A surface rich in lysine and arginine poses an awkward chemical problem: its charged side chains are already comfortable in water, and its hydrophobic groups lie scattered among them. A binder has to offer enough in return for the water it displaces. Here that surface belongs to a helix-turn-helix protein from Bacillota, and the binder is a helical minibinder of 93 residues.

The target sequence, which may be one domain of the protein: MRKYCGIIYKKARIDANLTQEQASELLPIPKRTLSAYENGVLLPSGELVCRMIEVYNAKWLWYMHLKNNDPVGKKYLPDINLGRLSANVLRLQKEMADVYKANNSLIEVACDDEISKNEEKKWNIALKEIKELMSACISLMISN

The starting binder: SEKEMRKEMAKNYTIKQSKIEIKDSYEDIEFGKDHHKELLAALNKRLKRVKGDKKLEKETKQMIKEAEEAHKEHQANHKEFIKLLKKDLKKKQ

This is the structural model for those sequences.
Amino acid sequence: MRKYCGIIYKKARIDANLTQEQASELLPIPKRTLSAYENGVLLPSGELVCRMIEVYNAKWLWYMHLKNNDPVGKKYLPDINLGRLSANVLRLQKEMADVYKANNSLIEVACDDEISKNEEKKWNIALKEIKELMSACISLMISN
Amino acid sequence: SEKEMRKEMAKNYTIKQSKIEIKDSYEDIEFGKDHHKELLAALNKRLKRVKGDKKLEKETKQMIKEAEEAHKEHQANHKEFIKLLKKDLKKKQ
Repeated sequence: MRKYCGIIYKKARIDANLTQEQASELLPIPKRTLSAYENGVLLPSGELVCRMIEVYNAKWLWYMHLKNNDPVGKKYLPDINLGRLSANVLRLQKEMADVYKANNSLIEVACDDEISKNEEKKWNIALKEIKELMSACISLMISN
Repeated sequence: SEKEMRKEMAKNYTIKQSKIEIKDSYEDIEFGKDHHKELLAALNKRLKRVKGDKKLEKETKQMIKEAEEAHKEHQANHKEFIKLLKKDLKKKQ
């Protein structure tokens, strides 16, 4: 049974126009070990993922590694959209505006350092907008 | 989903990338066969070791069933991916 999402590592390698033999020499790791990562049988260490990013020039891989293969990332990291650069910039502008619209809830909590019962809905809306802004920031950072 | 990612990969790959991936997919099929053989051997050893414990026997038999299903799915997915890559490669050539 496959335990991990290995296709993200394979995609990064193929995008770099490398065979498994070539990549295994550059990382370096045994070819069979690389195959185990790409088939989702074994999880590469954080250090090896950083090396893969360097060798493959895969700016997006760190986020996809955490989002797909780390239980904490799966649960808490936002979904992202890898779109065109122009669309990502426009989305960032929109999400910044949405956070500004929710700003009153942030200010009210900062004033008394408490979330009252009648502020909880507004506070949760503000946090949702902050999470959407976070998603837009990450999408822009890792776009190729 | 992974299935949709594979479709996008096949669509967007260059001729060189498609040829690399077809070769790798055949090797992934062989890797899967070797992995399944080793896993099944380990699970059959576990089944013998836990003989007489109804709970552990049932759990181990379920693990074997899941391993067989995962193996079939893995093999089928790679065979389908190879077909998709070859089809898209013909369009690009």

None of these binders has been made or assayed, so every structure and outcome is a prediction. Each design makes one swap in the reference, meaning the best design so far, which is initially the starting binder.

## Design 1: A70W

Swapping A70 for tryptophan in helix 3 improves predicted binding. Alanine reaches only target M1, whereas tryptophan lies against M1, K3 and V41, probably covering surface that a methyl group leaves open. Binder H78 also gains a hydrogen bond to target N39. This design becomes the reference.

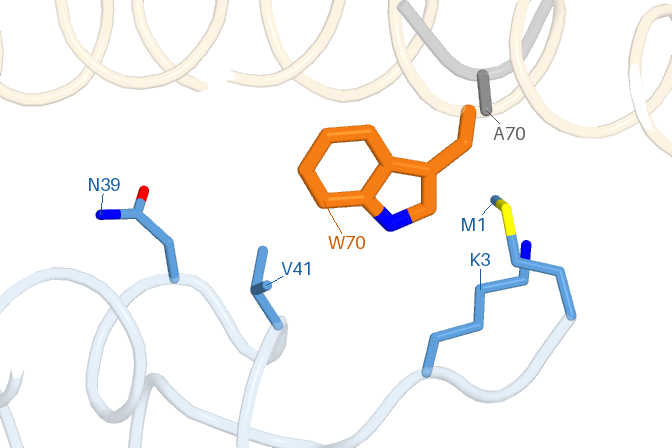
A70W near target M1, K3, N39 and V41, with the old side chain in gray, the new one in orange and target residues in blue. Each close-up shows one of several predicted models, with close polar atoms joined by dashes; the text goes by what most predictions agree on, which may be fewer bonds.

## Design 2: M9V

M9V makes a much poorer predicted binder. From helix 1, methionine rests against target I7 and K11; with valine, the complex cannot be modelled reliably. A short, branched side chain may be unable to span the gap. The reference keeps M9.

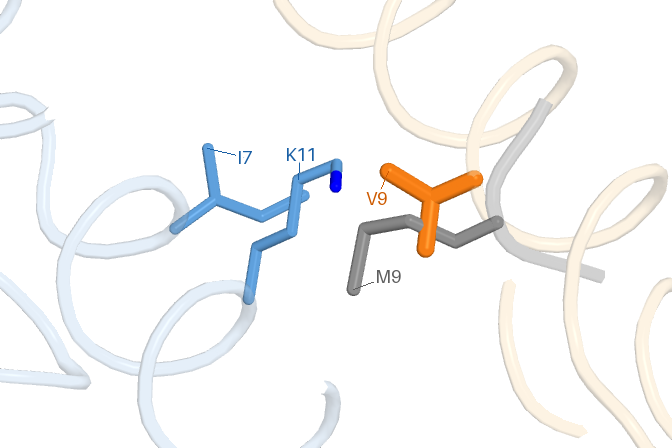
M9V beside target I7 and K11.

## Design 3: Y13L

Predicted binding is reduced by Y13L, in the loop after helix 1. Either residue touches target I14, but with leucine, binder Q17 and I20 lose their hold on it. New contacts elsewhere, including a salt bridge from binder E21 to target R13, do not compensate. Tyrosine may help seat its neighbors, and it stays.

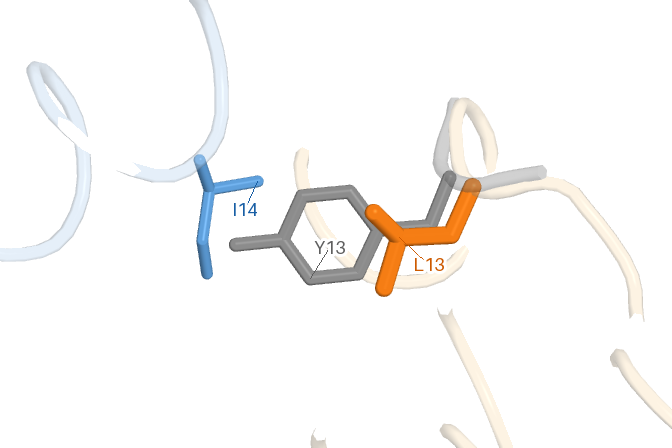
Y13L beside target I14, with the old binder laid onto the new pose.

## Design 4: E27D

With E27D, predicted binding is essentially unchanged. Both acids form a salt bridge from helix 2 to target K31, whose flexible side chain presumably absorbs the difference in length. The reference stands.

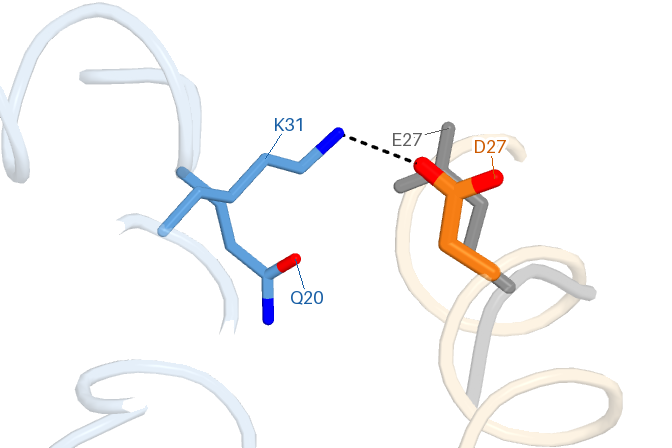
E27D with target Q20 and K31.

## Design 5: D28N

D28N sharply reduces predicted binding. Asparagine preserves this helix 2 position's hydrogen bond to target N39, but loses the packing against it and the salt bridge to target K10. Binder H74 also loses its hydrogen bond to N39. Since the side chains are so alike in shape, the missing charge is the likely cause. D28 stays.

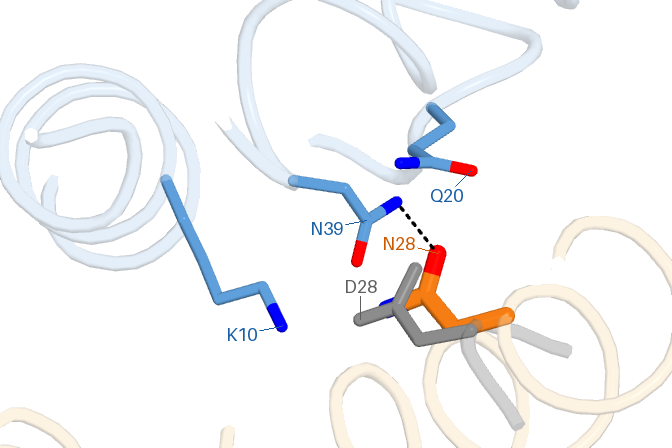
D28N among target K10, Q20 and N39.

## Design 6: E21K

The charge reversal E21K gives a far poorer predicted binder. Glutamate, on helix 2, pairs with target K10 and lies against I14, while the lysine variant has no dependable placement. Repulsion from K10 and nearby basic residues is a plausible reason. The swap is dropped.

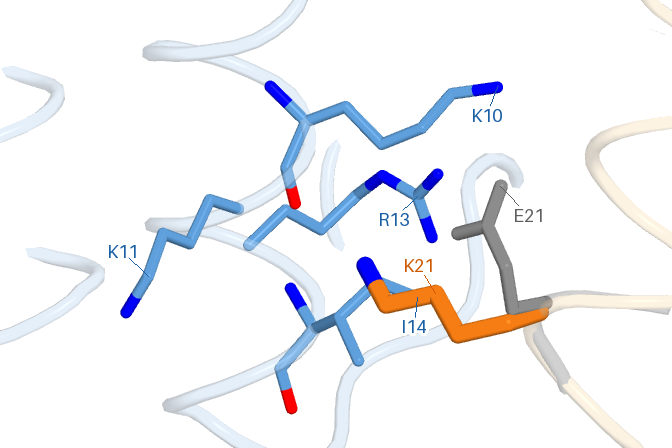
E21K laid onto the earlier design's pose, with target K10, K11, R13 and I14.

## Design 7: I20V

I20V leaves predicted binding about the same. Isoleucine on helix 2 nestles against target I14 and T19, while valine only grazes R13 and I14. A new hydrogen bond from binder Y13 to target D15 may offset the looser fit. The reference retains I20.

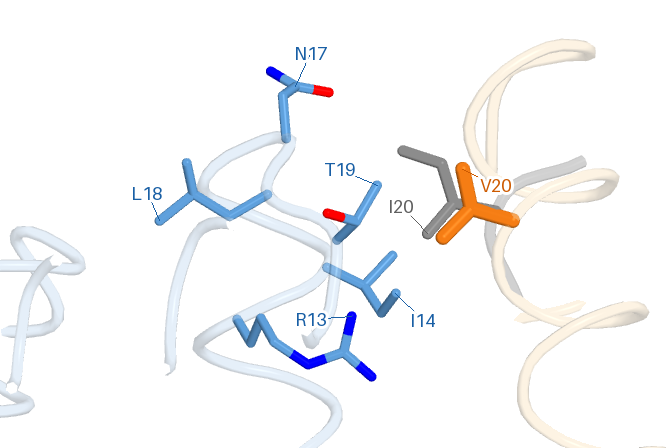
I20V with target R13, I14, N17, L18 and T19.

## Design 8: D24L

Predicted binding is greatly reduced by D24L. Aspartate in helix 2 forms a salt bridge with target R13, and with leucine no convincing complex emerges. A hydrocarbon here probably crowds the arginine while leaving its charge unanswered. D24 remains.

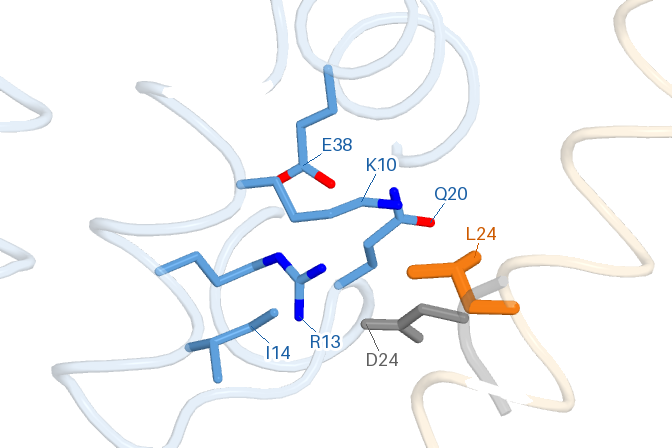
D24L amid target K10, R13, I14, Q20 and E38.

## Design 9: F31L

F31L yields a much poorer predicted binder. The ring extends from helix 2 across target S35, A36, N39 and V41; without it, the binder's position is uncertain. Leucine is also hydrophobic, so the breadth and flatness of phenylalanine seem to matter. The reference keeps F31.

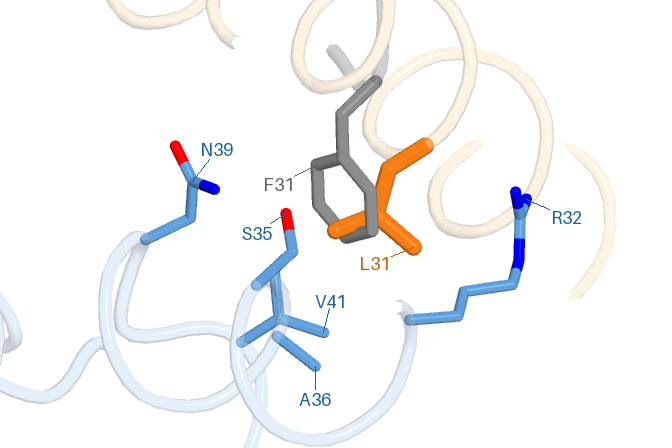
F31L against target R32, S35, A36, N39 and V41.

## Design 10: M5I

After M5I, predicted binding is effectively unchanged. Both side chains reach target I7 from helix 1, suggesting that either hydrophobic shape will serve. Binder Y13 picks up a hydrogen bond to target D15 without evident benefit, and the swap is not carried forward.

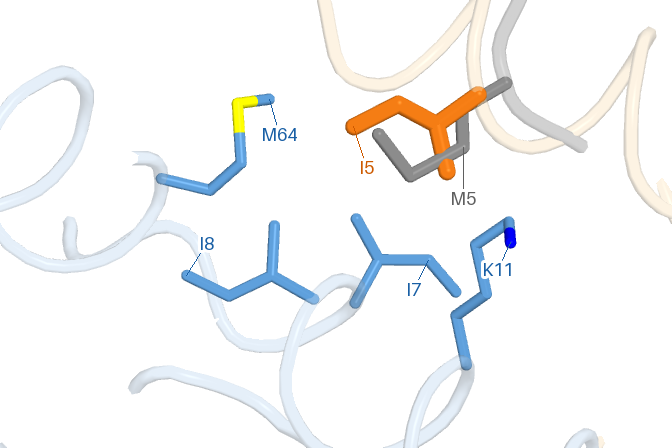
M5I near target I7, I8, K11 and M64.

## Design 11: L39E

L39E makes a better predicted binder. Leucine on helix 2 only brushes target M1, whereas glutamate settles against it and forms a salt bridge with target K3. The gain plausibly comes from trading an underused hydrophobic group for a complementary charge. This is the new reference, carrying W70 and E39.

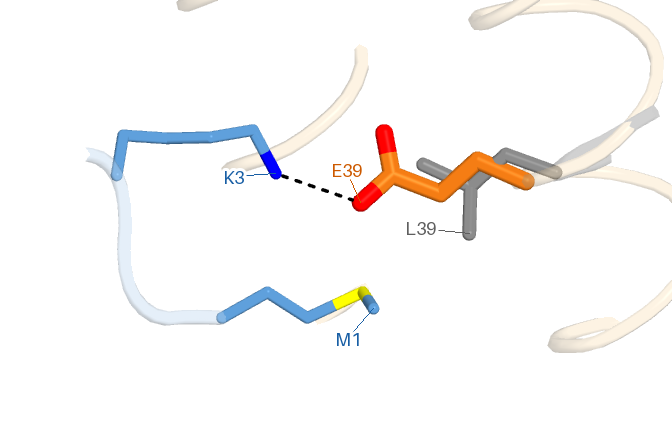
L39E beside target M1 and K3.

## Design 12: W70A

Restoring alanine with W70A strongly reduces predicted binding. Tryptophan leans on target K3 and V41, while alanine makes no lasting contact. Binder E39 also loses its salt bridge to K3, so the ring may help position that lysine. Extra packing by binder I20 does not make up the loss, and W70 stays.

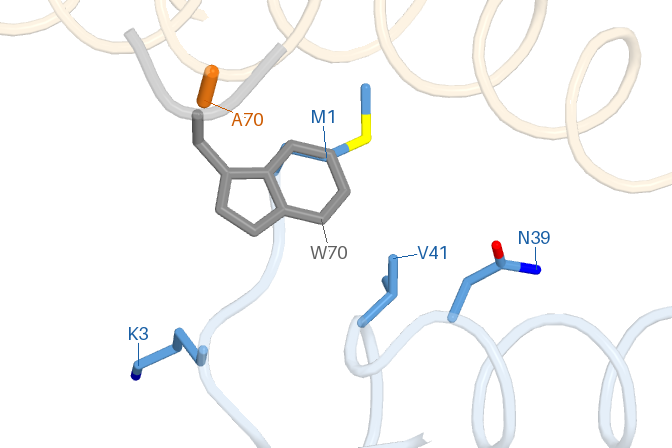
W70A with target M1, K3, N39 and V41.

## Design 13: Q17S

Q17S gives a poorer predicted binder. Glutamine, early in helix 2, lies against target I14 and hydrogen-bonds to its backbone and to target N17. Serine keeps only the bond to N17, apparently lacking the reach for I14. The reference holds.

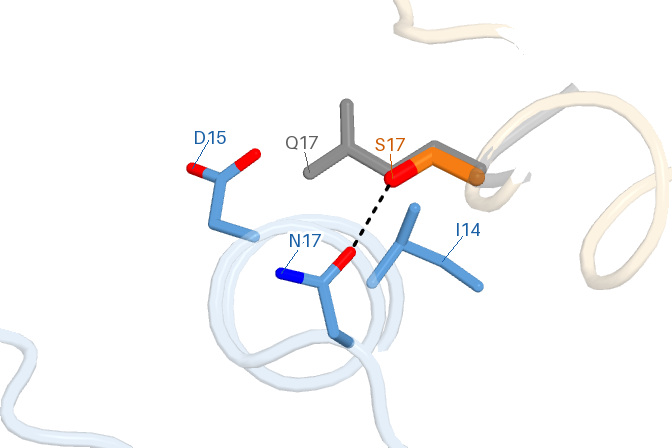
Q17S near target I14, D15 and N17.

## Design 14: M9L

M9L reduces predicted binding. Leucine meets target I7 and K11 just as methionine does, so the contacts do not explain the drop. Together with the larger loss for valine, it suggests a preference for a long, unbranched chain. M9 is retained.

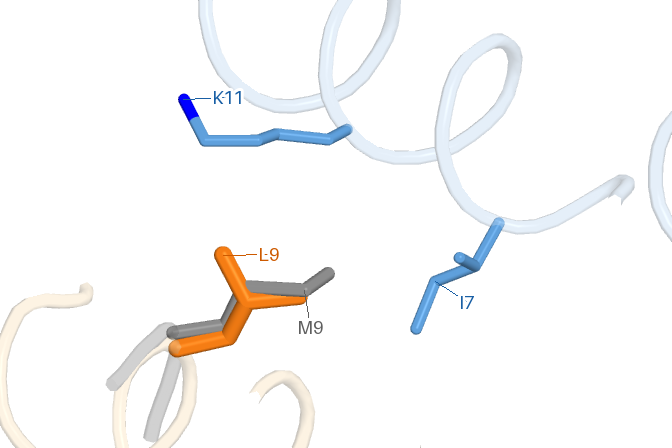
M9L beside target I7 and K11.

## Design 15: E38Q

Predicted binding holds about steady with E38Q. The salt bridge from this helix 2 position to target R32 gives way to a glancing contact. Perhaps the pair gains little over having each charge in water. The reference keeps E38.

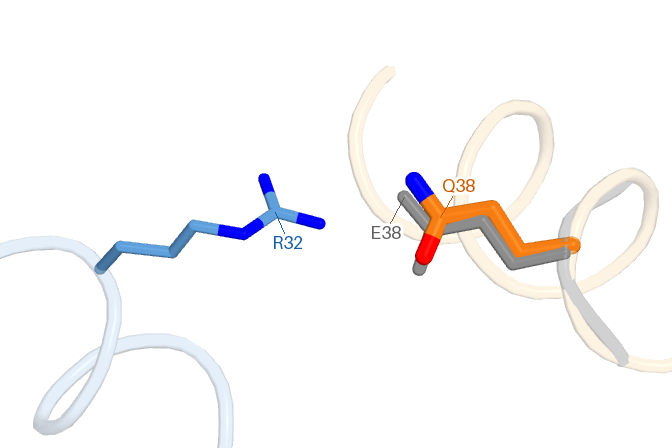
E38Q next to target R32.

## Design 16: E21A

E21A improves predicted binding. Alanine gives up the salt bridge and packing with target K10 and only skims I14. Elsewhere, binder Y13 gains a hydrogen bond to target D15, binder Q17 bonds to that residue's backbone, and binder K23 pairs with target E21. A small, neutral residue may let these neighbors settle without the repulsion suspected for lysine. The swap joins the reference.

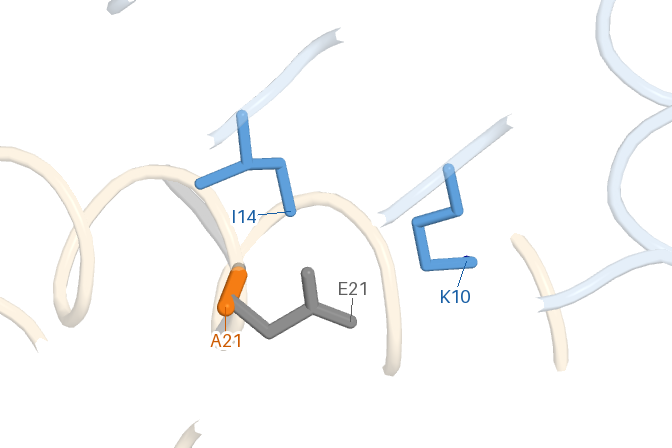
E21A with target K10 and I14.

## Design 17: K16R

K16R leaves predicted binding roughly unchanged. Lysine on helix 2 hardly reaches target N17, while arginine rests against it and hydrogen-bonds to its backbone. Binder Q17 loses its bond to the backbone of target D15, which may cancel the gain. The swap is set aside.

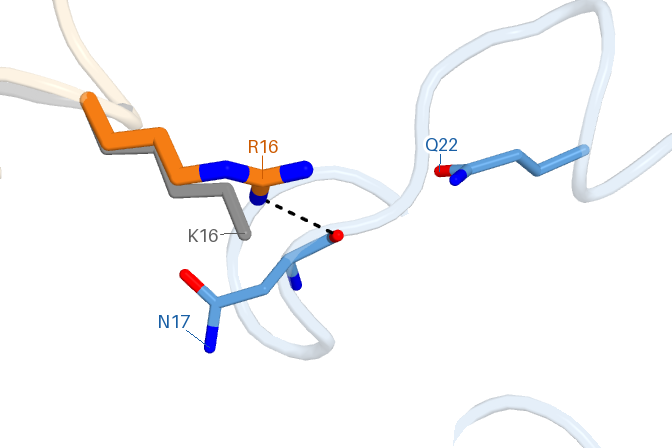
K16R near target N17 and Q22.

## What the predictions favor

Design 16 is the best overall. With A70W, L39E and E21A, it is a far better predicted binder than the start.

Its sequence: SEKEMRKEMAKNYTIKQSKIAIKDSYEDIEFGKDHHKEELAALNKRLKRVKGDKKLEKETKQMIKEAEEWHKEHQANHKEFIKLLKKDLKKKQ

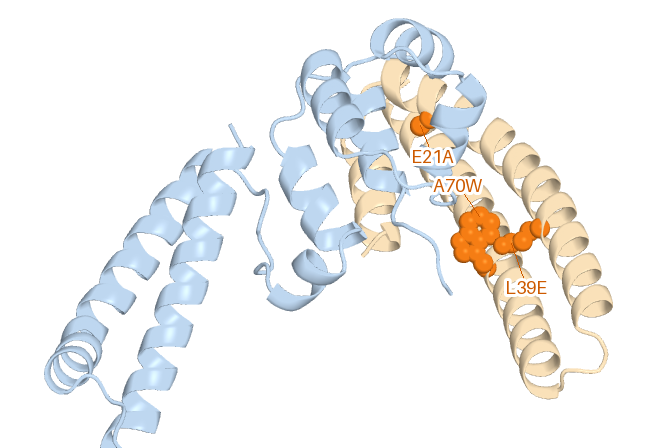
The whole final complex, with the target in pale blue, the binder in pale orange and the side chains changed by A70W, L39E and E21A as orange spheres.

The predictions favor acids along binder helix 2 that face particular target charges: D24 for R13, D28 for K10 and E39 for K3. They also favor broad aromatic rings at binder F31 and W70, both touching target V41. At the other end of the interface, binder M9 offers a long, flexible chain to target I7 and K11, while binder Y13 and Q17 combine packing and hydrogen bonds around target I14.

Not every salt bridge is worth keeping. Binder position 21 does best with alanine among the residues tried, and position 38 tolerates a neutral amide. Binder positions 5, 16, 20 and 27 accept conservative swaps. The changes to avoid in the binder are a positive charge at 21, loss of the acid at 24 or 28, a branched chain at 9, a short one at 17, and a smaller aliphatic group in place of the ring at 13, 31 or 70.